The starting design is a helical minibinder of 85 residues, and its target is a plasmid stabilization protein from Halobacteria, or possibly one domain of it.

Target sequence: MNRSRTTRRVLLAGGAAAFGAAIAGCTGDSDSGSGSGSGDDNAVMAGTRNQPTAFVPEELEVSAGTTVTWEWGTDNHNIHVQNQPEGADWPGESEVFNEGHEYSYTFEIPGTYEYICQPHASRGMAGAIVVEE

Starting design: NREARRLIEEFIANLDKWSPEELERNYERFFDEVEELMDLTEDDYDDYEANLWAIREWREHPSERLRRQVLHNIRKFLRRLLRRL

Predicted structure:
């Protein structure tokens, strides 16, 4: 029951707004995640010690045919696909896992693949893979 | 607060007994009560919501792995709350 906690309502409102806008509007801007993420050009952290509810980097650019690896650095994450290019069939990693899990996928079709972590969607935990060529 | 401590300890003691449906209802009810008895941080609300989402996933797609993960994560969260009491 959310009767007296204004903080929870603010978080829910922010999560809903960030859902549509953050994924669509976050491309190309200089953020701390682009190039300083996992330290591997083709890797994304699902949570880190300093950013436990974020994909790091939030946006990763790769060439078609590249295998991207996600590493769970914290608990309670999945990869729920929000948007992907026509003809693509990326299933994501729909089950929830804890720290230590690994998941890989090879992206063949150029375009932008947008995804979220459903357990942390209200926090705006979202990412994108931009596949070139 | 002794009431908060008792509530949390009782919840932990029953955690292994519940089906996913029972756990979902009991977890929501439990959190409403704890929210009134102690100060909670934004991280506490985030953990509550993430755990609740995972309980619902366990309910819809039962597996022993997911059960173990959900129970572990809830215990971790609750023990963190106890350490502050």
């Amino acid at each position: 029951m959310n009767r007296s906690r204004t903080t929870r309502r603010v978080l829910l409102a922010g999560g809903a707004a960030a859902f549509g806008a953050a994924i669509a509007g976050c491309t190309g801007d200089s953020d701390s995640g682009s190039g300083s993420g996992s330290g591997d050009d083709n890797a994304v952290m699902a949570g880190t010690r300093n950013q436990p509810t974020a994909f790091v980097p939030e946006e990763l650019e790769v060439s078609a045919g590249t295998t991207v690896t996600w590493e769970w650095g914290t608990d309670n994450h999945n990869i729920h696909v929000q948007n992907q290019p026509e003809g693509a069939d990326w299933p994501g990693e729909s089950e929830v896992f804890n720290e230590g899990h690994e998941y890989s996928y090879t992206f063949e079709i150029p375009g932008t693949y947008e995804y979220i972590c459903q357990p942390h969607a209200s926090r705006g935990m979202a990412g994108a893979i931009v596949v070139e060529e | 607060n002794r009431e908060a401590r008792r509530l949390i300890e009782e919840f932990i003691a029953n955690l292994d007994k519940w089906s996913p449906e029972e756990l979902e209802r009991n977890y929501e009810r439990f959190f409403d009560e704890v929210e009134e008895l102690m100060d909670l941080t934004e991280d506490d609300y985030d953990d509550y919501e993430a755990n609740l989402w995972a309980i619902r996933e366990w309910r819809e797609h039962p597996s022993e792995r997911l059960r173990r993960q959900v129970l572990h994560n809830i215990r971790k969260f609750l023990r963190r709350l106890l350490r502050r009491l």

The binder's third helix lies against the target's loops around Asn76 and Pro119 and reaches the target's Ser122 and Arg123. Its fourth helix runs along the target loop from Glu95 to Asn98, while its second meets the target's Arg5.

Every structure and binding outcome here comes from prediction, and none from measurement. Each candidate mutates the binder in the best design so far and is compared with that design.

## Candidate 1: positions 69 and 73

Gln69 hydrogen-bonds to the backbone of target Val96 and rests on target Asn98, to which the binder's Asn73 also hydrogen-bonds. Does mutating glutamine 69 to phenylalanine and asparagine 73 to leucine improve predicted binding, or is it a liability?

Result: It's a large predicted liability, and the pair is dropped. No reliable bound arrangement emerges. The ring may be too bulky, or the bond to Asn98 may be missed; this candidate cannot separate the two.

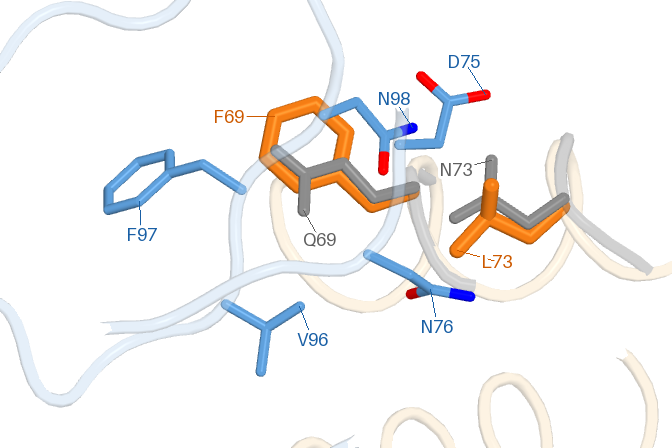
Glutamine 69 to phenylalanine and asparagine 73 to leucine, overlaid on the earlier pose near target Val96, Phe97 and Asn98, with old side chains gray, new ones orange and target residues blue. The close-ups each come from a single predicted structure, whose polar contacts are dashed; the description keeps to bonds found in a majority of the models.

## Candidate 2: position 57

Glu57, on the third helix, only grazes target Ser94. Can glutamate 57 to valine be regarded as beneficial?

Result: No, it is predicted to be highly detrimental, and glutamate stays. The binder's placement becomes uncertain. So faint a contact does not explain this, though valine's branching near the backbone may unsettle the helix.

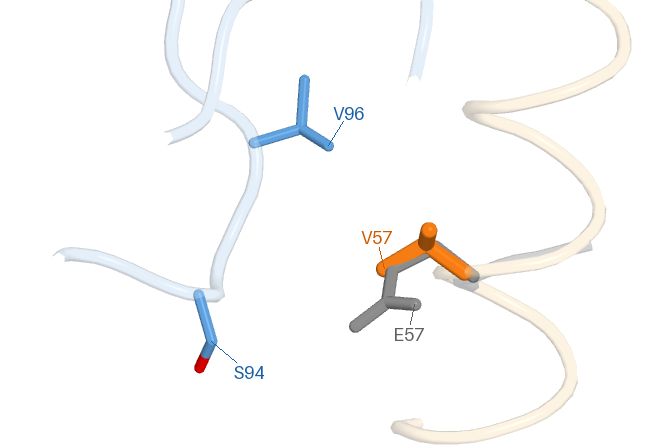
Glutamate 57 to valine, overlaid on the earlier pose near target Ser94 and Val96.

## Candidate 3: position 46

Asp46, on the third helix, lies against target Arg123 and forms a salt bridge with it. Does aspartate 46 to serine damage binding?

Result: It doesn't; predicted binding improves greatly, and serine is carried forward. It still nestles against Arg123, without the salt bridge. This stretch of the binder is crowded with acidic residues, so removing one may ease repulsion among them.

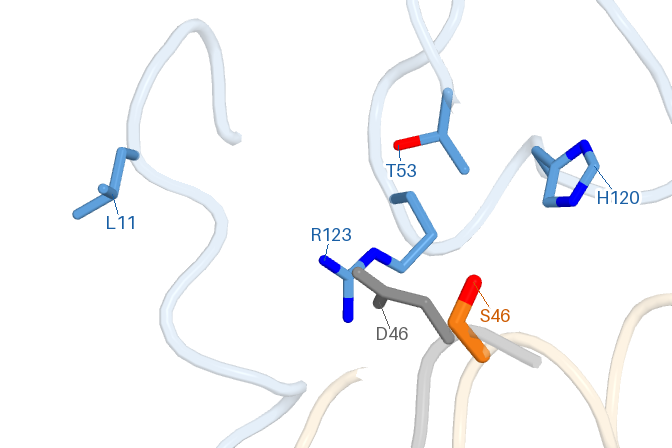
Aspartate 46 to serine, with target Thr53, His120 and Arg123.

## Candidate 4: position 51

Asn51, on the third helix, hydrogen-bonds to target Asn76. Does asparagine 51 to valine help or hinder?

Result: It hinders predicted binding, so asparagine stays. Valine hardly reaches Asn76 and has no polar group to offer its amide, which probably accounts for the loss.

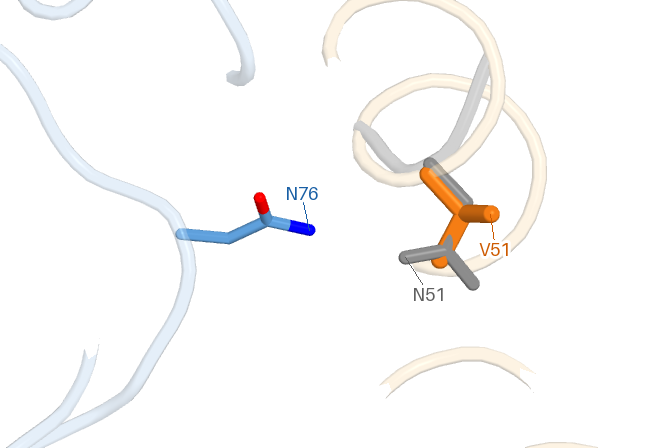
Asparagine 51 to valine, with target Asn76.

## Candidate 5: positions 65 and 69

On the fourth helix, Arg65 forms a salt bridge with target Glu95. Both it and Gln69 hydrogen-bond to the backbone of target Val96 and lean on target Phe97, and Gln69 also meets target Asn98. Are arginine 65 to glutamate and glutamine 69 to methionine beneficial together?

Result: No, the predicted harm is large, and neither is kept. The complex has no dependable pose. Placing a negative charge opposite Glu95 is a plausible cause, but the methionine's share is unknown.

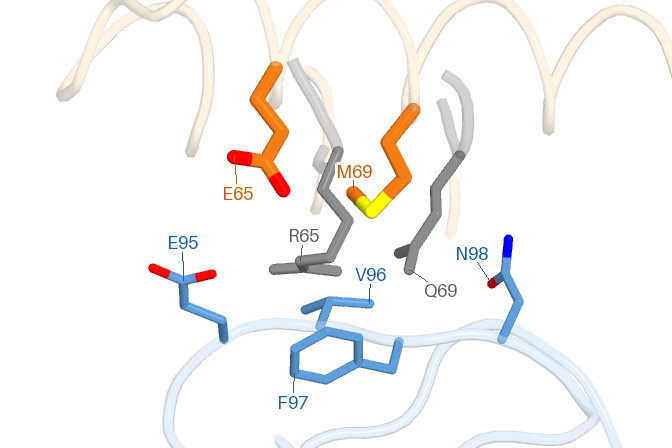
Arginine 65 to glutamate and glutamine 69 to methionine, with target Glu95, Val96, Phe97 and Asn98.

## Candidate 6: positions 72 and 77

Also on the fourth helix, His72 brushes target Asn98, while Phe77 has no consistent target contact. Do histidine 72 to tyrosine and phenylalanine 77 to leucine damage binding?

Result: They don't; predicted binding improves, and both are carried forward. Tyr72 lightly touches target Asp75 and Asn98, Leu77 makes no lasting contact, and the binder shifts on the target. The new seating may be responsible, but neither mutation can be credited alone.

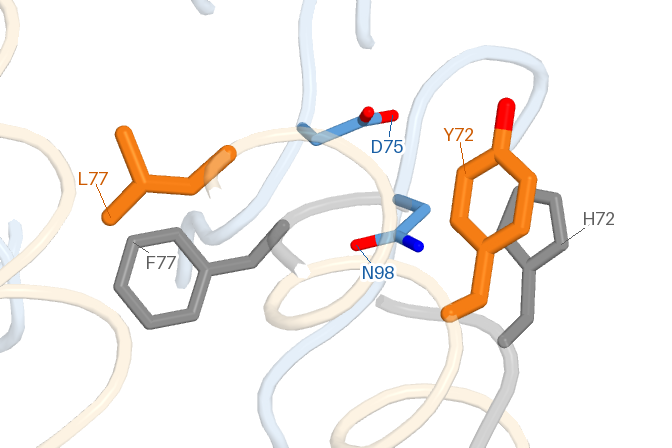
Histidine 72 to tyrosine and phenylalanine 77 to leucine, with target Asp75 and Asn98.

## Candidate 7: position 50

Ala50, on the third helix, sits against target Asn76, Pro119 and His120. Is alanine 50 to leucine an improvement or a liability?

Result: It's a severe liability in the prediction, and alanine stays. No convincing complex forms. The methyl group probably fills the available space already, so leucine would push the helix away from the target.

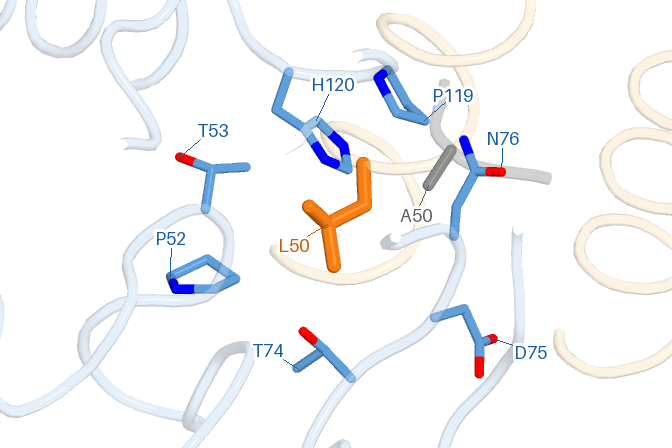
Alanine 50 to leucine, with target residues including Asn76, Pro119 and His120.

## Candidate 8: position 53

One helical turn along, Trp53 covers target Val96, Gln118 and Pro119. Can tryptophan 53 to leucine be considered beneficial?

Result: No, it is strongly detrimental to modelled binding, so tryptophan remains. The binder has no trustworthy placement. Leucine is hydrophobic too, but likely cannot span two target loops as the broad, flat indole ring does.

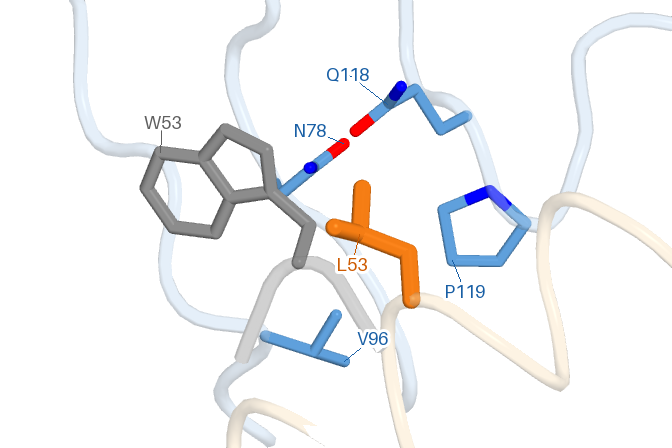
Tryptophan 53 to leucine, with target Asn78, Val96, Gln118 and Pro119.

## Candidate 9: position 69

Gln69 still hydrogen-bonds to the backbone of target Val96 and contacts target Phe97 and Asn98. Does glutamine 69 to leucine damage binding?

Result: It doesn't; predicted binding improves, and leucine joins the best design so far. It fits against all three residues, suggesting that compact nonpolar packing outweighs the hydrogen bond. Losing that bond therefore seems insufficient to explain candidates 1 and 5, where side-chain shape or the accompanying mutation may be at fault.

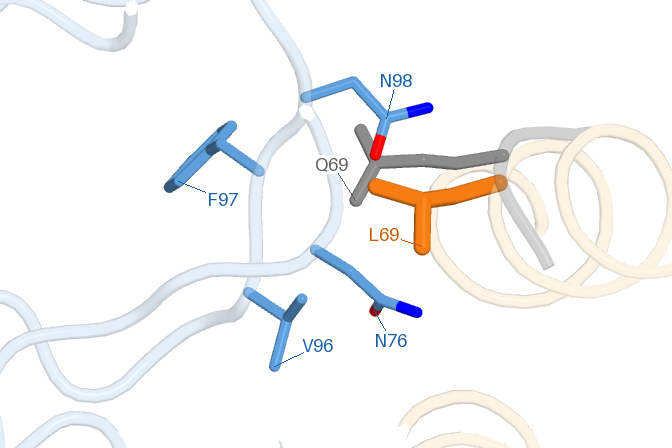
Glutamine 69 to leucine, with target Val96, Phe97 and Asn98.

## Candidate 10: position 28

Glu28, on the second helix, makes no sustained contact with the target. Does glutamate 28 to alanine improve binding, or is it a liability?

Result: Neither; it is predicted to be neutral and is not adopted. Alanine also stays clear of the target, which probably explains the indifference. Elsewhere, a salt bridge that the best design so far makes between binder Glu49 and target Arg123 disappears at no evident cost.

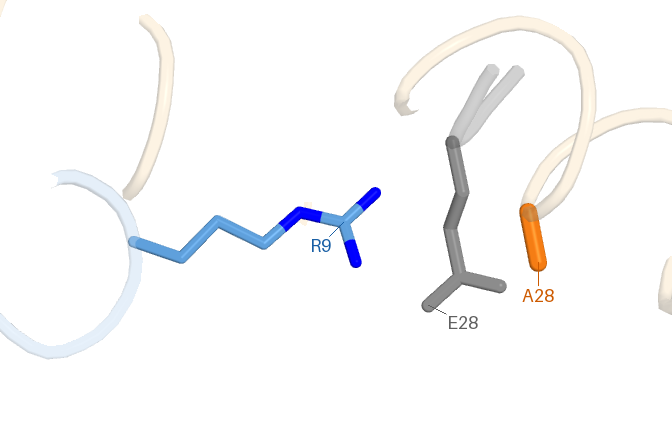
Glutamate 28 to alanine, with target Arg9.

## Candidate 11: position 45

Tyr45, on the third helix, now hydrogen-bonds to target Arg8 and rests on target Leu12. Is tyrosine 45 to arginine beneficial?

Result: No, it is inconsequential for predicted binding, and tyrosine stays. Arginine gives up both contacts and merely skims target Arg123. Those contacts apparently contribute little.

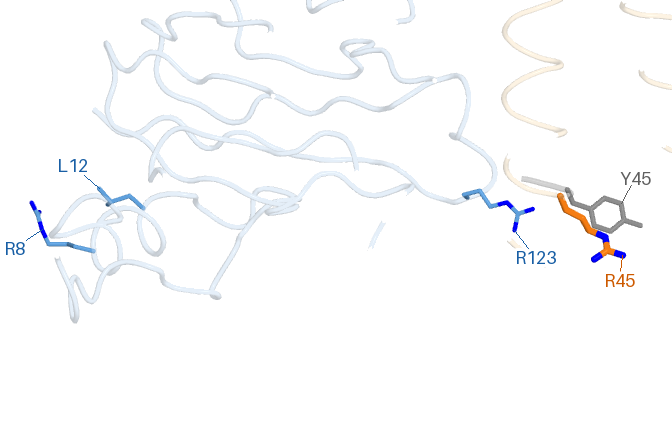
Tyrosine 45 to arginine, with target Arg8, Leu12 and Arg123.

## Candidate 12: positions 32 and 76

Asp32, on the second helix, grazes target Arg5 and Arg9. Lys76, on the fourth, forms a salt bridge with target Asp75. Do aspartate 32 to tyrosine and lysine 76 to glutamine damage binding?

Result: They do; predicted binding suffers, and both are dropped. Neither new residue keeps hold of the target. The broken salt bridge is the likelier cause, although the tyrosine cannot be ruled out.

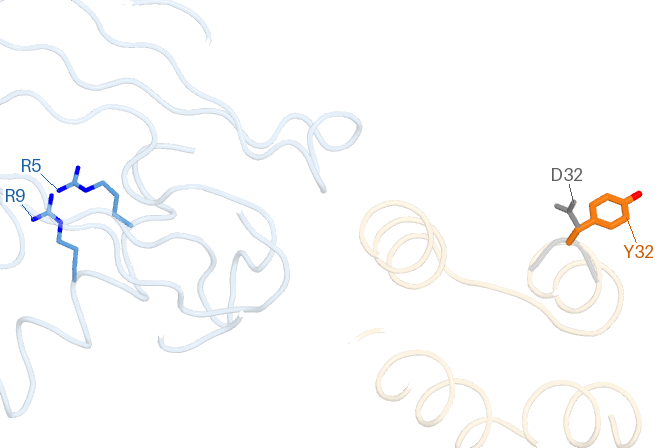
Aspartate 32 to tyrosine, with target Arg5 and Arg9.

## Candidate 13: position 42

Glu42, on the third helix, now forms a salt bridge with target Arg123. Is glutamate 42 to aspartate a help or a liability?

Result: Neither; predicted binding is about the same, and glutamate remains. The shorter acid scarcely reaches Arg123, and the pose moves. With other binder acids nearby, this particular bridge may be dispensable.

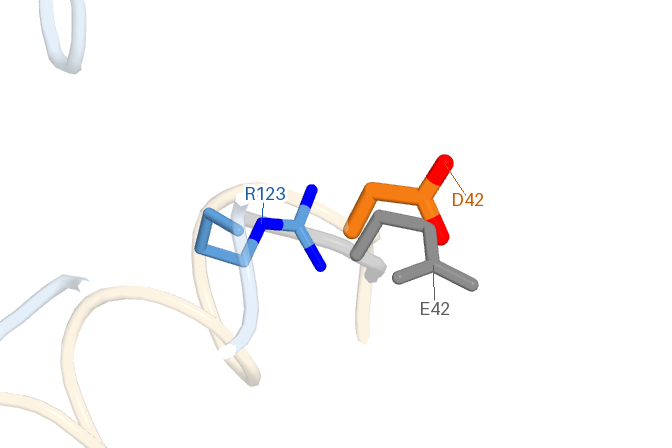
Glutamate 42 to aspartate, with target Arg123.

## Candidate 14: position 45

Tyr45 retains its hydrogen bond to target Arg8 and its contact with target Leu12. Can tyrosine 45 to tryptophan be regarded as beneficial?

Result: No, it makes little predicted difference and is not kept. Tryptophan finds no stable contact, and binder Glu49 loses its bridge to target Arg123. As with arginine here, the result suggests that this position bears little load.

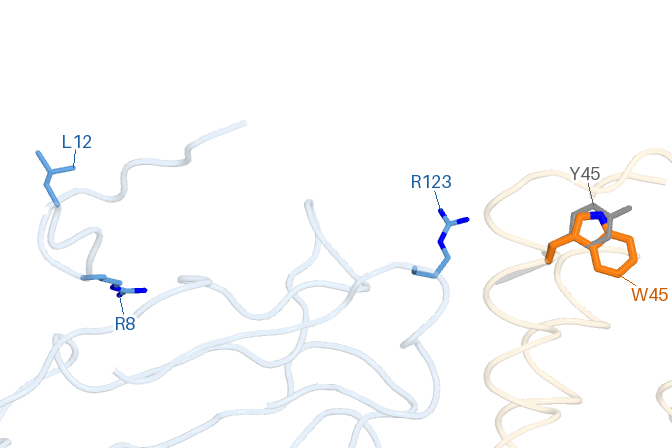
Tyrosine 45 to tryptophan, with target Arg8, Leu12 and Arg123.

## Candidate 15: position 49

Glu49, on the third helix, hydrogen-bonds to target Ser122 and pairs with target Arg123. Does glutamate 49 to aspartate damage binding?

Result: It doesn't; predicted binding is stable, though glutamate is retained. Aspartate loses both interactions and just brushes target Pro119 and Ser122. Water may compete well for these polar groups, leaving the bonds little net value.

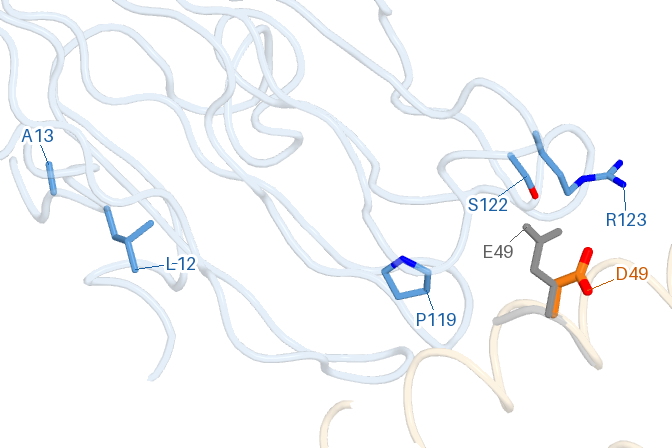
Glutamate 49 to aspartate, with target Pro119, Ser122 and Arg123.

## Candidate 16: position 32

Asp32 has only glancing contact with target Arg5 and Arg9. Does aspartate 32 to methionine improve binding or weaken it?

Result: Neither; the prediction is neutral, and aspartate stays. Methionine does not settle against the target. The charge here seems unnecessary, which strengthens the suspicion about Lys76 in candidate 12 without clearing tyrosine itself.

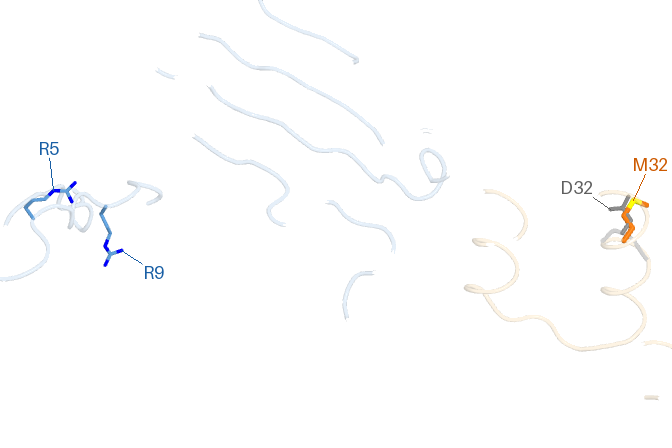
Aspartate 32 to methionine, with target Arg5 and Arg9.

## Candidate 17: positions 36 and 45

Glu36, on the second helix, faintly touches target Asn2, while Tyr45 engages target Arg8 and Leu12. Are glutamate 36 to glutamine and tyrosine 45 to tryptophan beneficial together?

Result: No, they are inconsequential for predicted binding, and neither is adopted. Neither new side chain holds a target contact. Target Arg123 loses binder Glu49 but gains a salt bridge with binder Asp43, suggesting that its acidic partners can substitute for one another.

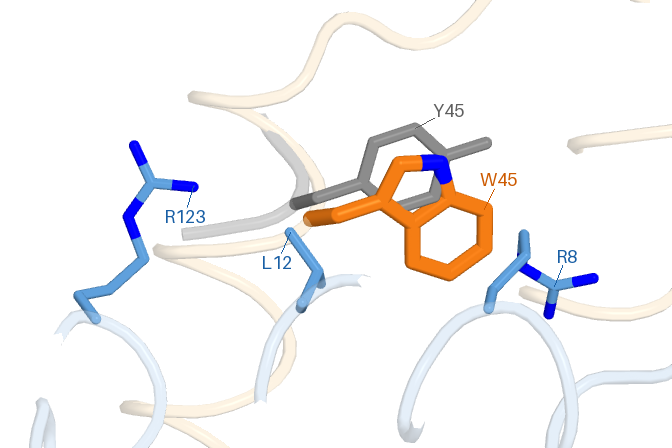
Tyrosine 45 to tryptophan, with target Arg8, Leu12 and Arg123.

## The design that results

Candidate 9 is the best overall, carrying aspartate 46 to serine, glutamine 69 to leucine, histidine 72 to tyrosine and phenylalanine 77 to leucine. It is predicted to bind far better than the start, and its interface is modelled with confidence.

Final design: NREARRLIEEFIANLDKWSPEELERNYERFFDEVEELMDLTEDDYSDYEANLWAIREWREHPSERLRRLVLYNIRKLLRRLLRRL

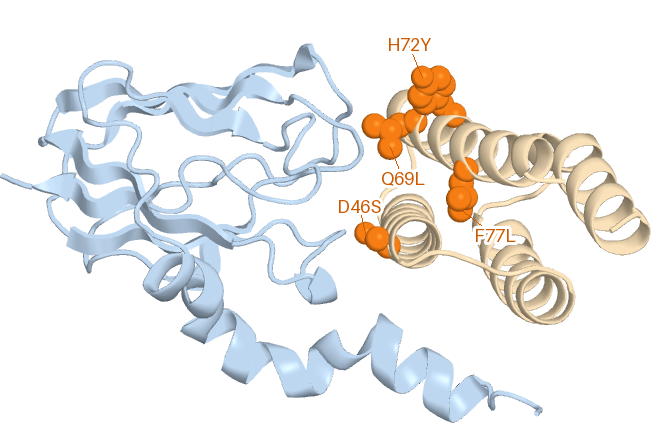
The whole final complex, with the target pale blue, the binder pale orange and side chains that differ from the start as orange spheres.

## What this target wants

The predictions favor a close fit between the binder's third helix and the target's loops: tiny Ala50 against target Pro119 and His120, broad Trp53 across target Val96, Gln118 and Pro119, and polar Asn51 bonded to target Asn76. At binder position 46, they prefer neutral serine to aspartate beside target Arg123.

On the fourth helix, they favor nonpolar Leu69 against the target's Val96 to Asn98, and Tyr72 with Leu77 as a pair. The binder's Arg65, Asn73 and Lys76 appear worth keeping opposite target Glu95, Asn98 and Asp75 respectively, although each is tested only alongside another mutation.

Binder positions 28, 42, 45 and 49 tolerate the substitutions tried, as does 32 with methionine, so the target's arginines seem to demand no single salt bridge from them. The predictions argue against added bulk at binder position 50, a smaller side chain at 53, and valine at 51 or 57.